Substitutions in a minibinder against holo-[acyl-carrier-protein] synthase

The target is holo-[acyl-carrier-protein] synthase from Sphingobacteriaceae.

Target sequence: MMKNDILNIPDGLIIQGHTHVGNDLVFIPDFQKSLTEDFKRKVYTSNELAYCERFDDSIIRYASTWAAKEAVYKALKQFDPSAISWKKIEISREKIAGKPAAIIHGQKLNYTISLSISHDGEYAWAIALLMPGI

Starting binder sequence: SDEEAIRALVRRYEEREGVEFSPSDTEYIVETVQQVVDDLKSRGVDLSRLPARVVYRQLTDIIGMVADYLRRDQAAANQ

Computed backbone of the complex, before any changes:
């Protein structure tokens, strides 16, 4: 029941029942100009900072993490207009060889969040799928 | 057509993973991947600016994500 005037759902808030897609393409040289210490402090969690700084090519990691955050944000905003800070959308890559994951802190969402993150040349590209919860 | 290409990717995924989707699961996967392709185009992503192999890899990743979702959904329904 997505349109009724009664939004009381027994097991919590169910926001959307449809699959939502977000994507973001980041041009890394332009992104690098924006990647100040202030931007890092405002946007990335401590876990994300630690991950990105483990690599000699940290700019690629920052850019792909940003693309992923943007992709999730865009998918989320198709059905939830409430404000959310960038740190609340955490991209996890702590598993070696594991797939990236998105964690939305401080909200209970009835969606499965799946991510695909890549880079090629001077671009980082992320796609997020928010699929209805089970 | 986009649909023909998407169905070919799904068949290649089935071959690679040793799985066979039901007809209803196949249609759901195809529709979701088509939605992804349409959303990219509508948001100004020019897929021709990216190598075809990268696009195929990304779309194949999407097929896997939807397939994993469908597998979990089926398990929940059988409980």
């Amino acid at each position: 029941m997505m349109k009724n005037d009664i939004l009381n759902i027994p097991d919590g808030l169910i926001i959307q029942g449809h699959t939502h897609v977000g994507n973001d393409l980041v041009f890394i040289p332009d992104f690098q100009k924006s990647l100040t210490e202030d931007f890092k402090r405002k946007v990335y969690t401590s876990n994300e900072l630690a991950y990105c700084e483990r690599f000699d090519d940290s700019i690629i990691r920052y850019a792909s993490t940003w693309a992923a955050k943007e992709a999730v944000y865009k998918a989320l905003k198709q059905f939830d207009p409430s404000a959310i800070s960038w740190k609340k959308i955490e991209i996890s890559r702590e598993k070696i060889a594991g797939k990236p994951a998105a964690i939305i802190h401080g909200q209970k969402l009835n969606y499965t969040i799946s991510l695909s993150i890549s880079h090629d040349g001077e671009y980082a590209w992320a796609i997020a799928l928010l699929m209805p919860g089970i | 057509s986009d649909e023909e290409a998407i169905r070919a990717l799904v068949r290649r995924y089935e071959e690679r993973e040793g799985v066979e989707f039901s007809p209803s699961d196949t249609e759901y996967i195809v529709e979701t991947v088509q939605q992804v392709v349409d959303d990219l185009k509508s948001r100004g992503v020019d897929l021709s600016r990216l190598p075809a192999r990268v696009v195929y890899r990304q779309l194949t990743d999407i097929i896997g994500m939807v397939a994993d979702y469908l597998r979990r959904d089926q398990a929940a329904a059988n409980q």

All structures here are computed, and every statement about binding rests on prediction rather than measurement.

1. R43N with D68P leaves predicted affinity about level, so the starting sequence remains the working design. In binder helix 2, R43 only grazes target N23 and K74, and asparagine still grazes K74. In helix 3, proline gives up a faint contact with target K99. The pose shifts, but neither original side chain is much engaged, which may explain the tolerance.

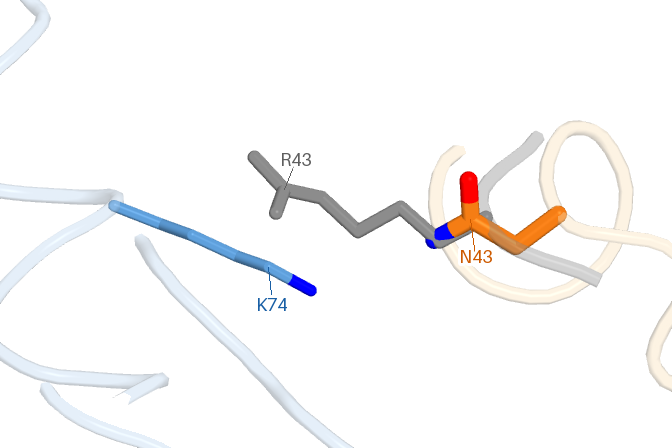
R43N beside target K74, with the old binder laid onto the new pose, the old side chain in gray, the new one in orange and the target residue in blue. Here and below, any dashes link polar atoms that lie close in one sampled model; some don't hold up in repeat predictions, and the text doesn't count them.

2. R49K and Q58A together make no appreciable predicted difference and are not kept. Loop residue 49 loses a marginal contact with target Y123. In helix 3, alanine still touches target W125 but lacks the glutamine's hydrogen bond to S116 and its packing against I127. Binder L50 and P51 settle against target Y123, possibly compensating.

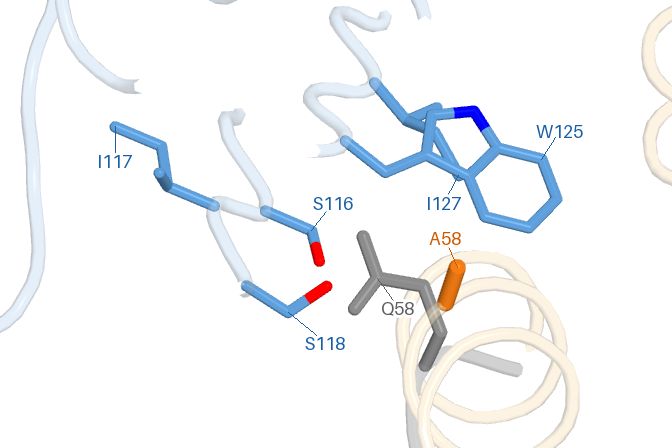
Q58A with target S116, I117, S118, W125 and I127.

3. The variant carrying V54H and D61N, both in helix 3, is a better predicted binder. Valine reaches only target D120, whereas histidine lies against S118, H119, D120 and W125 and hydrogen-bonds to S118. Position 61 sheds its charge and keeps its hydrogen bond to target S116. Fuller coverage at 54 is the likelier cause, though the pair is not separated. Both substitutions enter the working design.

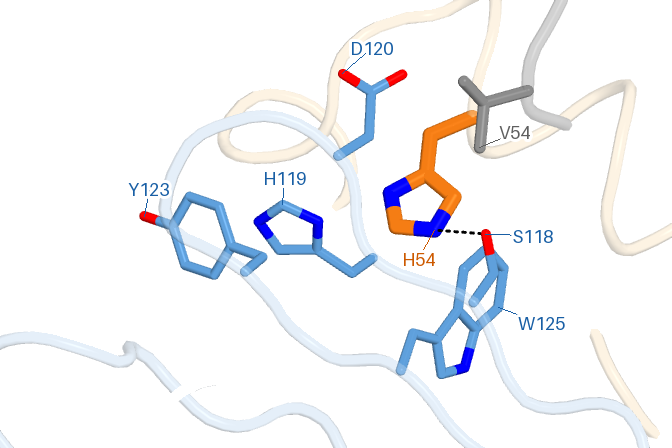
V54H among target S118, H119, D120, Y123 and W125.

4. L50F with Q58F gives a large predicted loss. In the binder loop, F50 retains target Y123 and W125 but loses L25. Binder Q58 by now hydrogen-bonds to the backbone of target S116 and W125 as well as to the S116 side chain. Phenylalanine can rest against target W125 and I127 but cannot supply those bonds, a plausible source of the loss. The working design is unchanged.

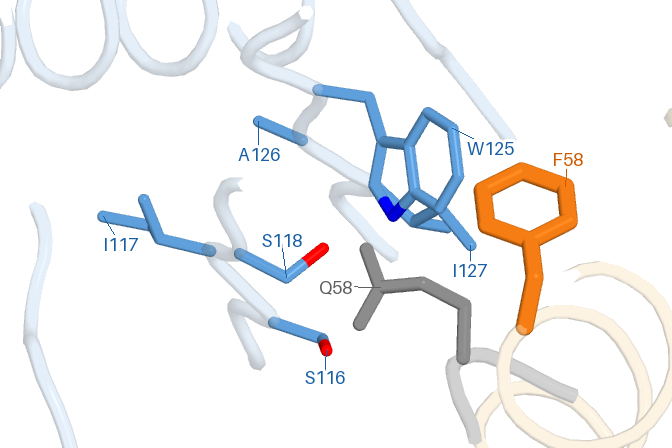
Q58F with target S116, I117, S118, W125, A126 and I127.

5. Combining D39L and R57Y is expected to reduce affinity sharply. In helix 2, leucine trades a hydrogen bond to target N23 for packing against V21 and G22. In helix 3, tyrosine touches target S118 but loses the arginine's hydrogen bond there and its salt bridge to D120. Packing seems a poor replacement for polar pairing at one or both sites, and neither substitution is kept.

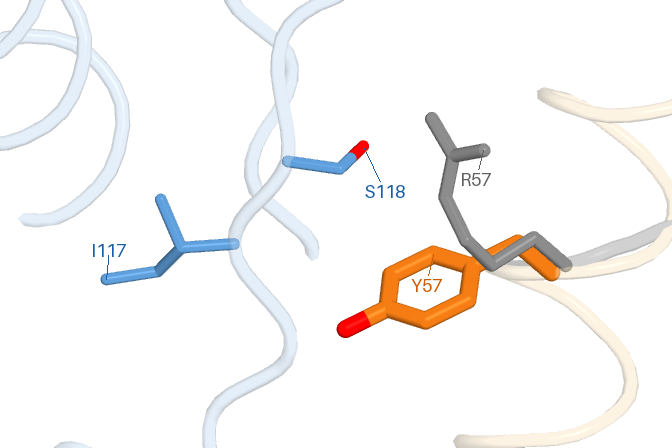
R57Y near target I117 and S118, with the old binder superimposed on the new pose.

6. Q58S alone makes a poorer predicted binder and is set aside. Serine hydrogen-bonds to target S118 and touches W125, but appears too short for the glutamine's bonds to S116 and the W125 backbone. Alanine may have been tolerated in variant 2 because Q58 had no bonds to the target backbone to lose in that design.

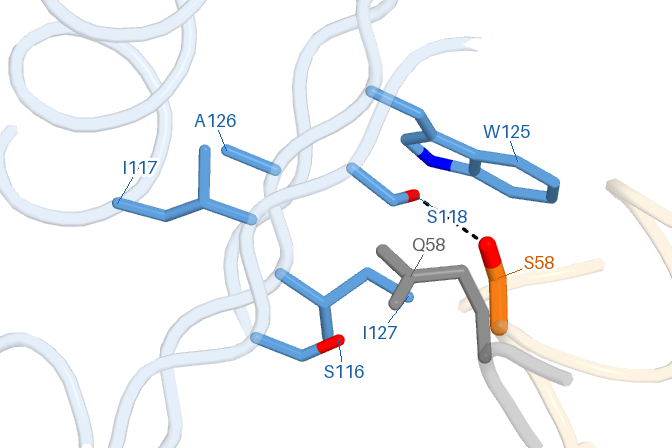
Q58S alongside target S116, I117, S118, W125, A126 and I127.

7. V55W, in helix 3, brings a predicted loss. Both side chains contact target W125, so the large indole finds no new partner. Elsewhere, the backbone of binder V36 loses its hydrogen bond to target N23, and binder R43 leaves target K74. The added bulk may nudge helix 2 out of place. Valine stays.

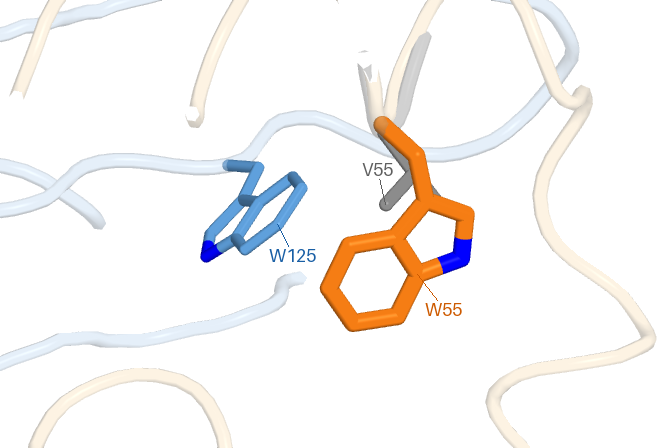
V55W and target W125, with the old binder overlaid on the new pose.

8. With D68A and Y69Q in helix 3, predicted affinity is essentially unchanged. Alanine removes a salt bridge to target K99. Glutamine keeps only target M131, where tyrosine also contacts T112, P132 and I134 and hydrogen-bonds to the P132 backbone. Either these contacts contribute little, or changes elsewhere, such as a salt bridge from binder R53 to target D120, offset them. The pair is not carried forward.

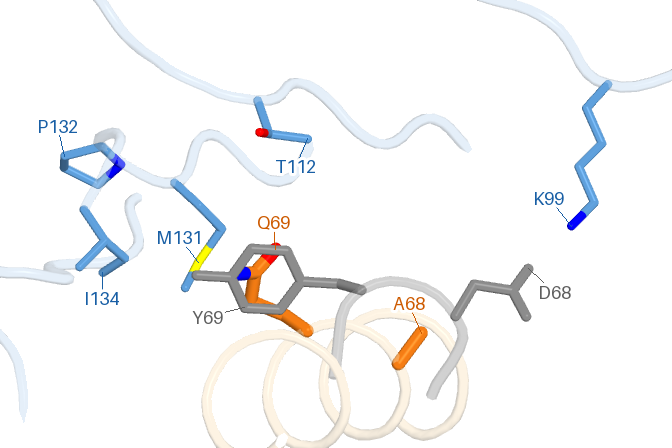
Y69Q and D68A with target K99, T112, M131, P132 and I134.

9. L40E, in helix 2, is expected to reduce affinity. Glutamate preserves contact with target N23 and W125 and even adds a hydrogen bond to W125, while binder V36 loses its backbone bond to target N23. The cost of partly burying a carboxylate beside an aromatic ring probably outweighs the new bond. The working design keeps leucine.

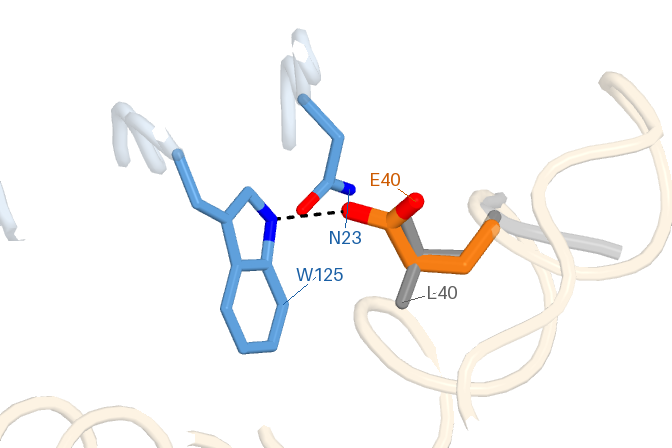
L40E next to target N23 and W125.

10. H54L yields a predicted gain and joins the working design. Leucine covers the same target residues as histidine, S118, H119, D120 and W125, without the hydrogen bond to S118, and binder P51 gains contact with target Y123. That bond is evidently dispensable. Taken with variant 3, this suggests that position 54 benefits from more reach than valine offers, and that a nonpolar side chain suits the neighboring tryptophan.

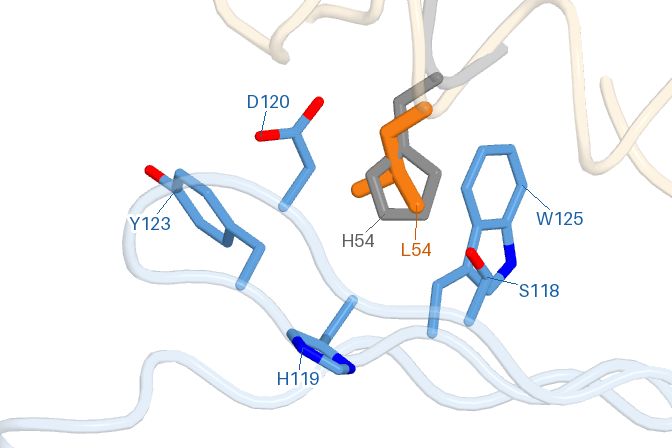
H54L among target S118, H119, D120, Y123 and W125.

11. P51M plus R72K produces a much poorer predicted binder, which is dropped. The loop proline sits against target D120 and Y123, while methionine retains only D120. In helix 3, either residue at 72 merely brushes target I134. The loop change is the likelier cause, since it removes both an aromatic contact and proline's restraint on the backbone, but it is not tested alone.

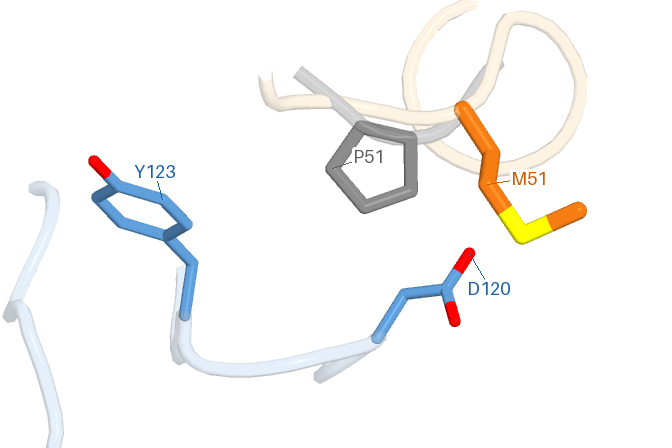
P51M with target D120 and Y123.

12. T32I and N61V are together neutral for predicted affinity, and the working design stands. Position 32, in helix 2, moves from target L129 to V21. Valine at 61 packs against target S116 in place of hydrogen-bonding to it, and binder Q58 loses its bond to that residue's backbone. New nonpolar contacts may balance the lost polar ones.

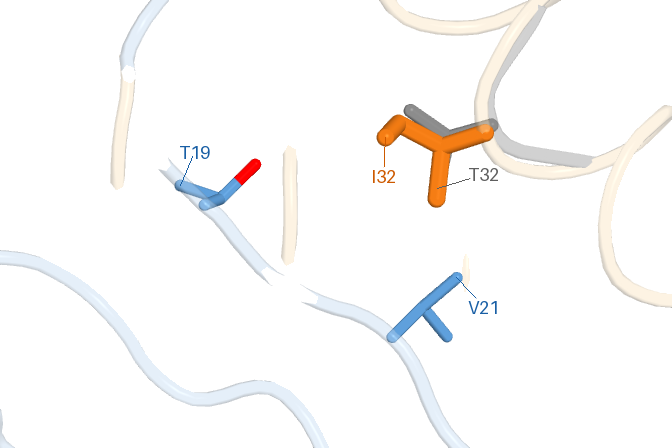
T32I near target T19 and V21, with the old binder laid over the new pose.

13. R49G with D73L is expected to enhance affinity. Loop position 49 has no stable target contact before or after. In helix 3, aspartate at 73 touches only target I134, whereas leucine also reaches L13 and I15. Replacing a charge with a hydrocarbon in this aliphatic patch is a reasonable explanation, though glycine could also help the loop turn. Both are carried forward.

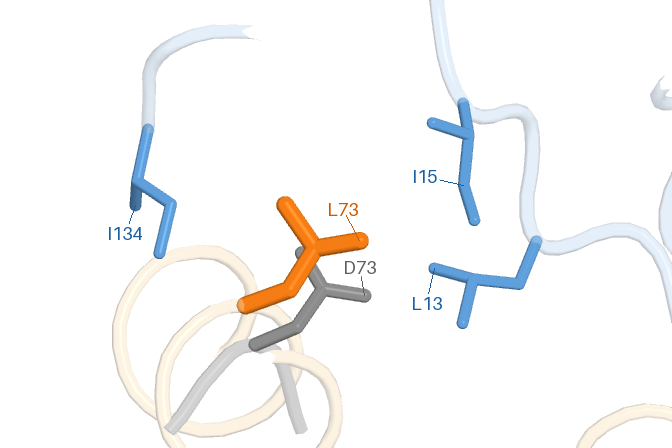
D73L with target L13, I15 and I134.

14. The R57K and A76Q variant shows little predicted change and is not adopted. Lysine rests against target S118 without the arginine's hydrogen bonds to S118 and the H119 backbone. Near the binder's C terminus, glutamine makes firmer contact with target I134 than alanine does. The effects may cancel, or a positive charge at 57 may be sufficient.

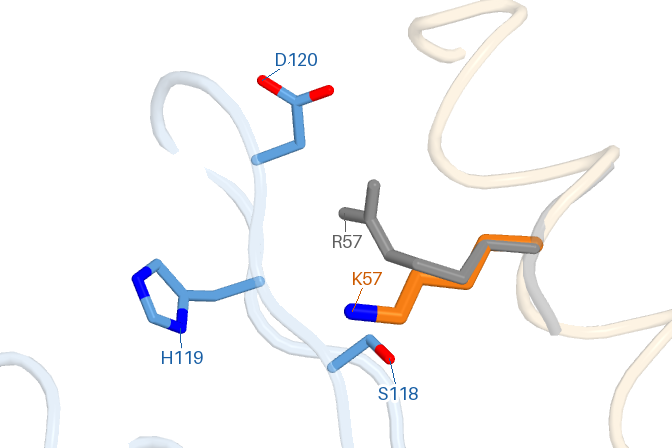
R57K beside target S118, H119 and D120.

15. P23H leaves predicted binding about where it was. Neither side chain at this helix 2 position holds a lasting contact with the target, consistent with a site outside the interface. Proline remains in the working design.

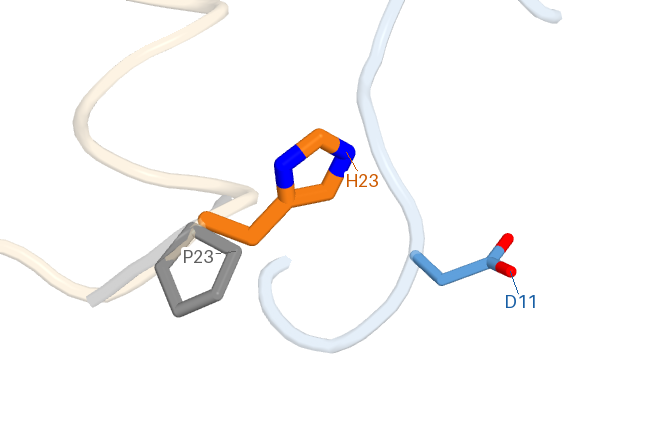
P23H shown with target D11.

16. Applied to the current working design, P51M and R72K give a large predicted loss, as in variant 11. Methionine now leaves both target D120 and Y123 for L25, which binder L50 ceases to contact. Lysine only skims target I134, against which arginine had been packed. A disturbed loop again seems plausible, although position 72 may contribute. Neither substitution is retained.

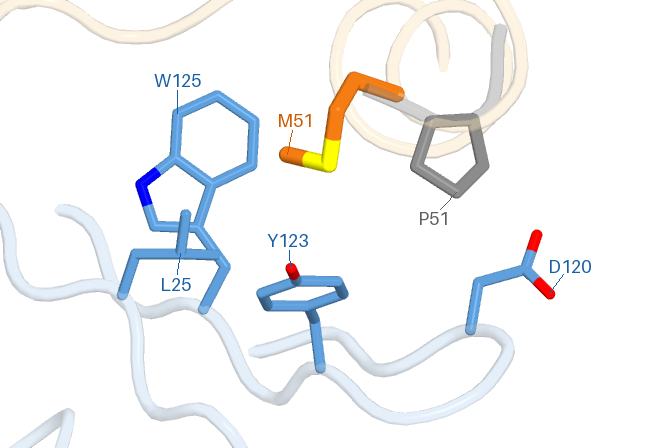
P51M with target L25, D120, Y123 and W125.

17. E31R together with I62L makes a better predicted binder, which becomes the working design. In helix 2, E31 scarcely reaches target L7, and arginine has no stable partner. In helix 3, leucine keeps target I127 and exchanges L129 for V21. Binder T32 also moves onto target V21, and binder R43 forms a salt bridge with target D24. Leucine's different branching may seat the helices better, but an indirect effect of R31 cannot be excluded.

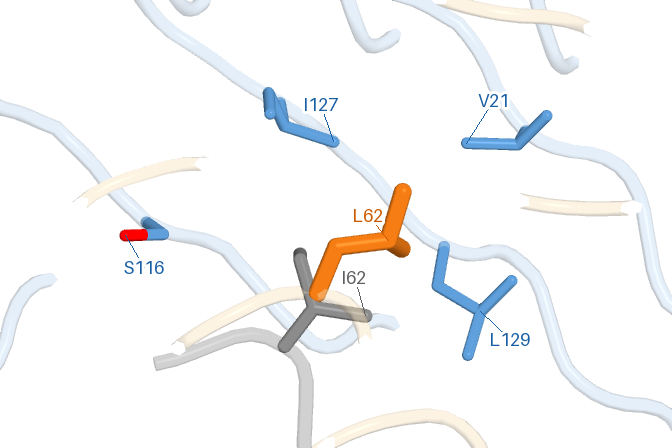
I62L among target V21, S116, I127 and L129.

18. R53Y and Q58W, both in helix 3, are expected to reduce affinity greatly. Tyrosine replaces a salt bridge to target D120 with simple packing. Tryptophan contacts target N23, W125 and I127 but forfeits the glutamine's hydrogen bonds. Binder P51 also loses target D120, and binder L54 loses target S118, suggesting that the rings crowd this region. The variant is set aside.

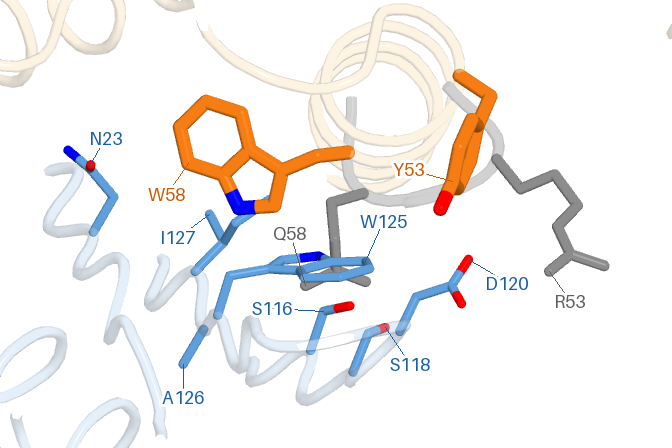
Q58W and R53Y with target N23, S116, S118, D120, W125, A126 and I127.

19. S24Y has no clear effect on predicted affinity and is not kept. Serine, in helix 2, makes no persistent contact, and tyrosine only grazes target D11 and L13, apparently too lightly to matter.

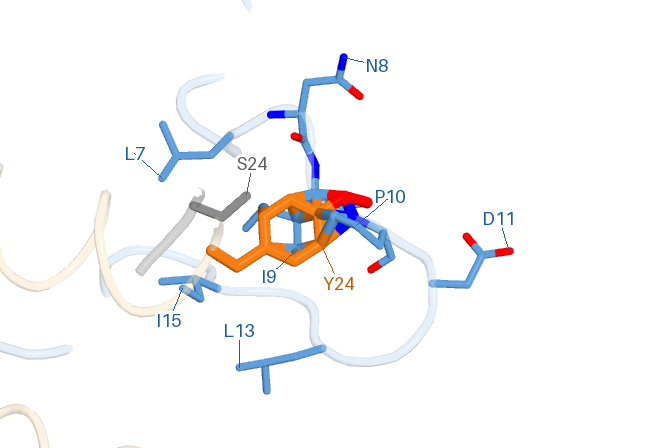
S24Y with target L7, N8, I9, P10, D11, L13 and I15.

The best design of the series is variant 17, which differs from the start by E31R, R49G, V54L, D61N, I62L and D73L. It is a far better predicted binder than the starting design, and its interface is modelled with confidence.

Final binder sequence: SDEEAIRALVRRYEEREGVEFSPSDTEYIVRTVQQVVDDLKSRGVDLSGLPARLVYRQLTNLIGMVADYLRRLQAAANQ

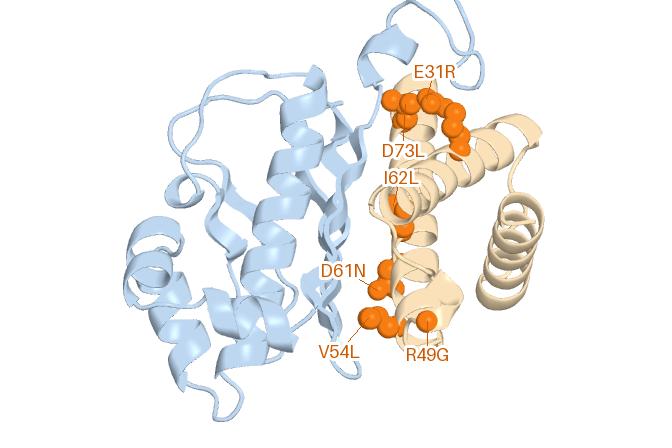
The final complex, with the target in pale blue, the binder in pale orange and side chains that differ from the start as orange spheres.

The predictions favor a binder that lays helix 3 along the target strands bearing S116, S118, W125 and I127. Binder position 54 does best with leucine, spanning target S118 to D120 and W125. Position 58 favors glutamine, whose amide reaches the target backbone. Once those bonds are present, serine is poorer, and both variants with an aromatic residue there are much poorer. Leucines at binder 62, against target V21 and I127, and at binder 73, against target I134, are also favored, though each arrives with a second substitution.

Around this core, the models favor nonpolar binder L40 and compact V55 beside target W125, with binder L50 and P51 against target Y123. The favored polar contacts join binder D39 to target N23, binder R53 to target D120, and a basic residue at binder 57 to target S118. The evidence for the loop and these polar sites comes from paired substitutions. Binder positions 23, 24, 32, 61, 68 and 69 tolerate the replacements tried. The predictions argue against a carboxylate at 40, bulky rings at 55 or 58, giving up the loop proline, and exchanging the polar contacts at 39, 53 and 57 for packing alone.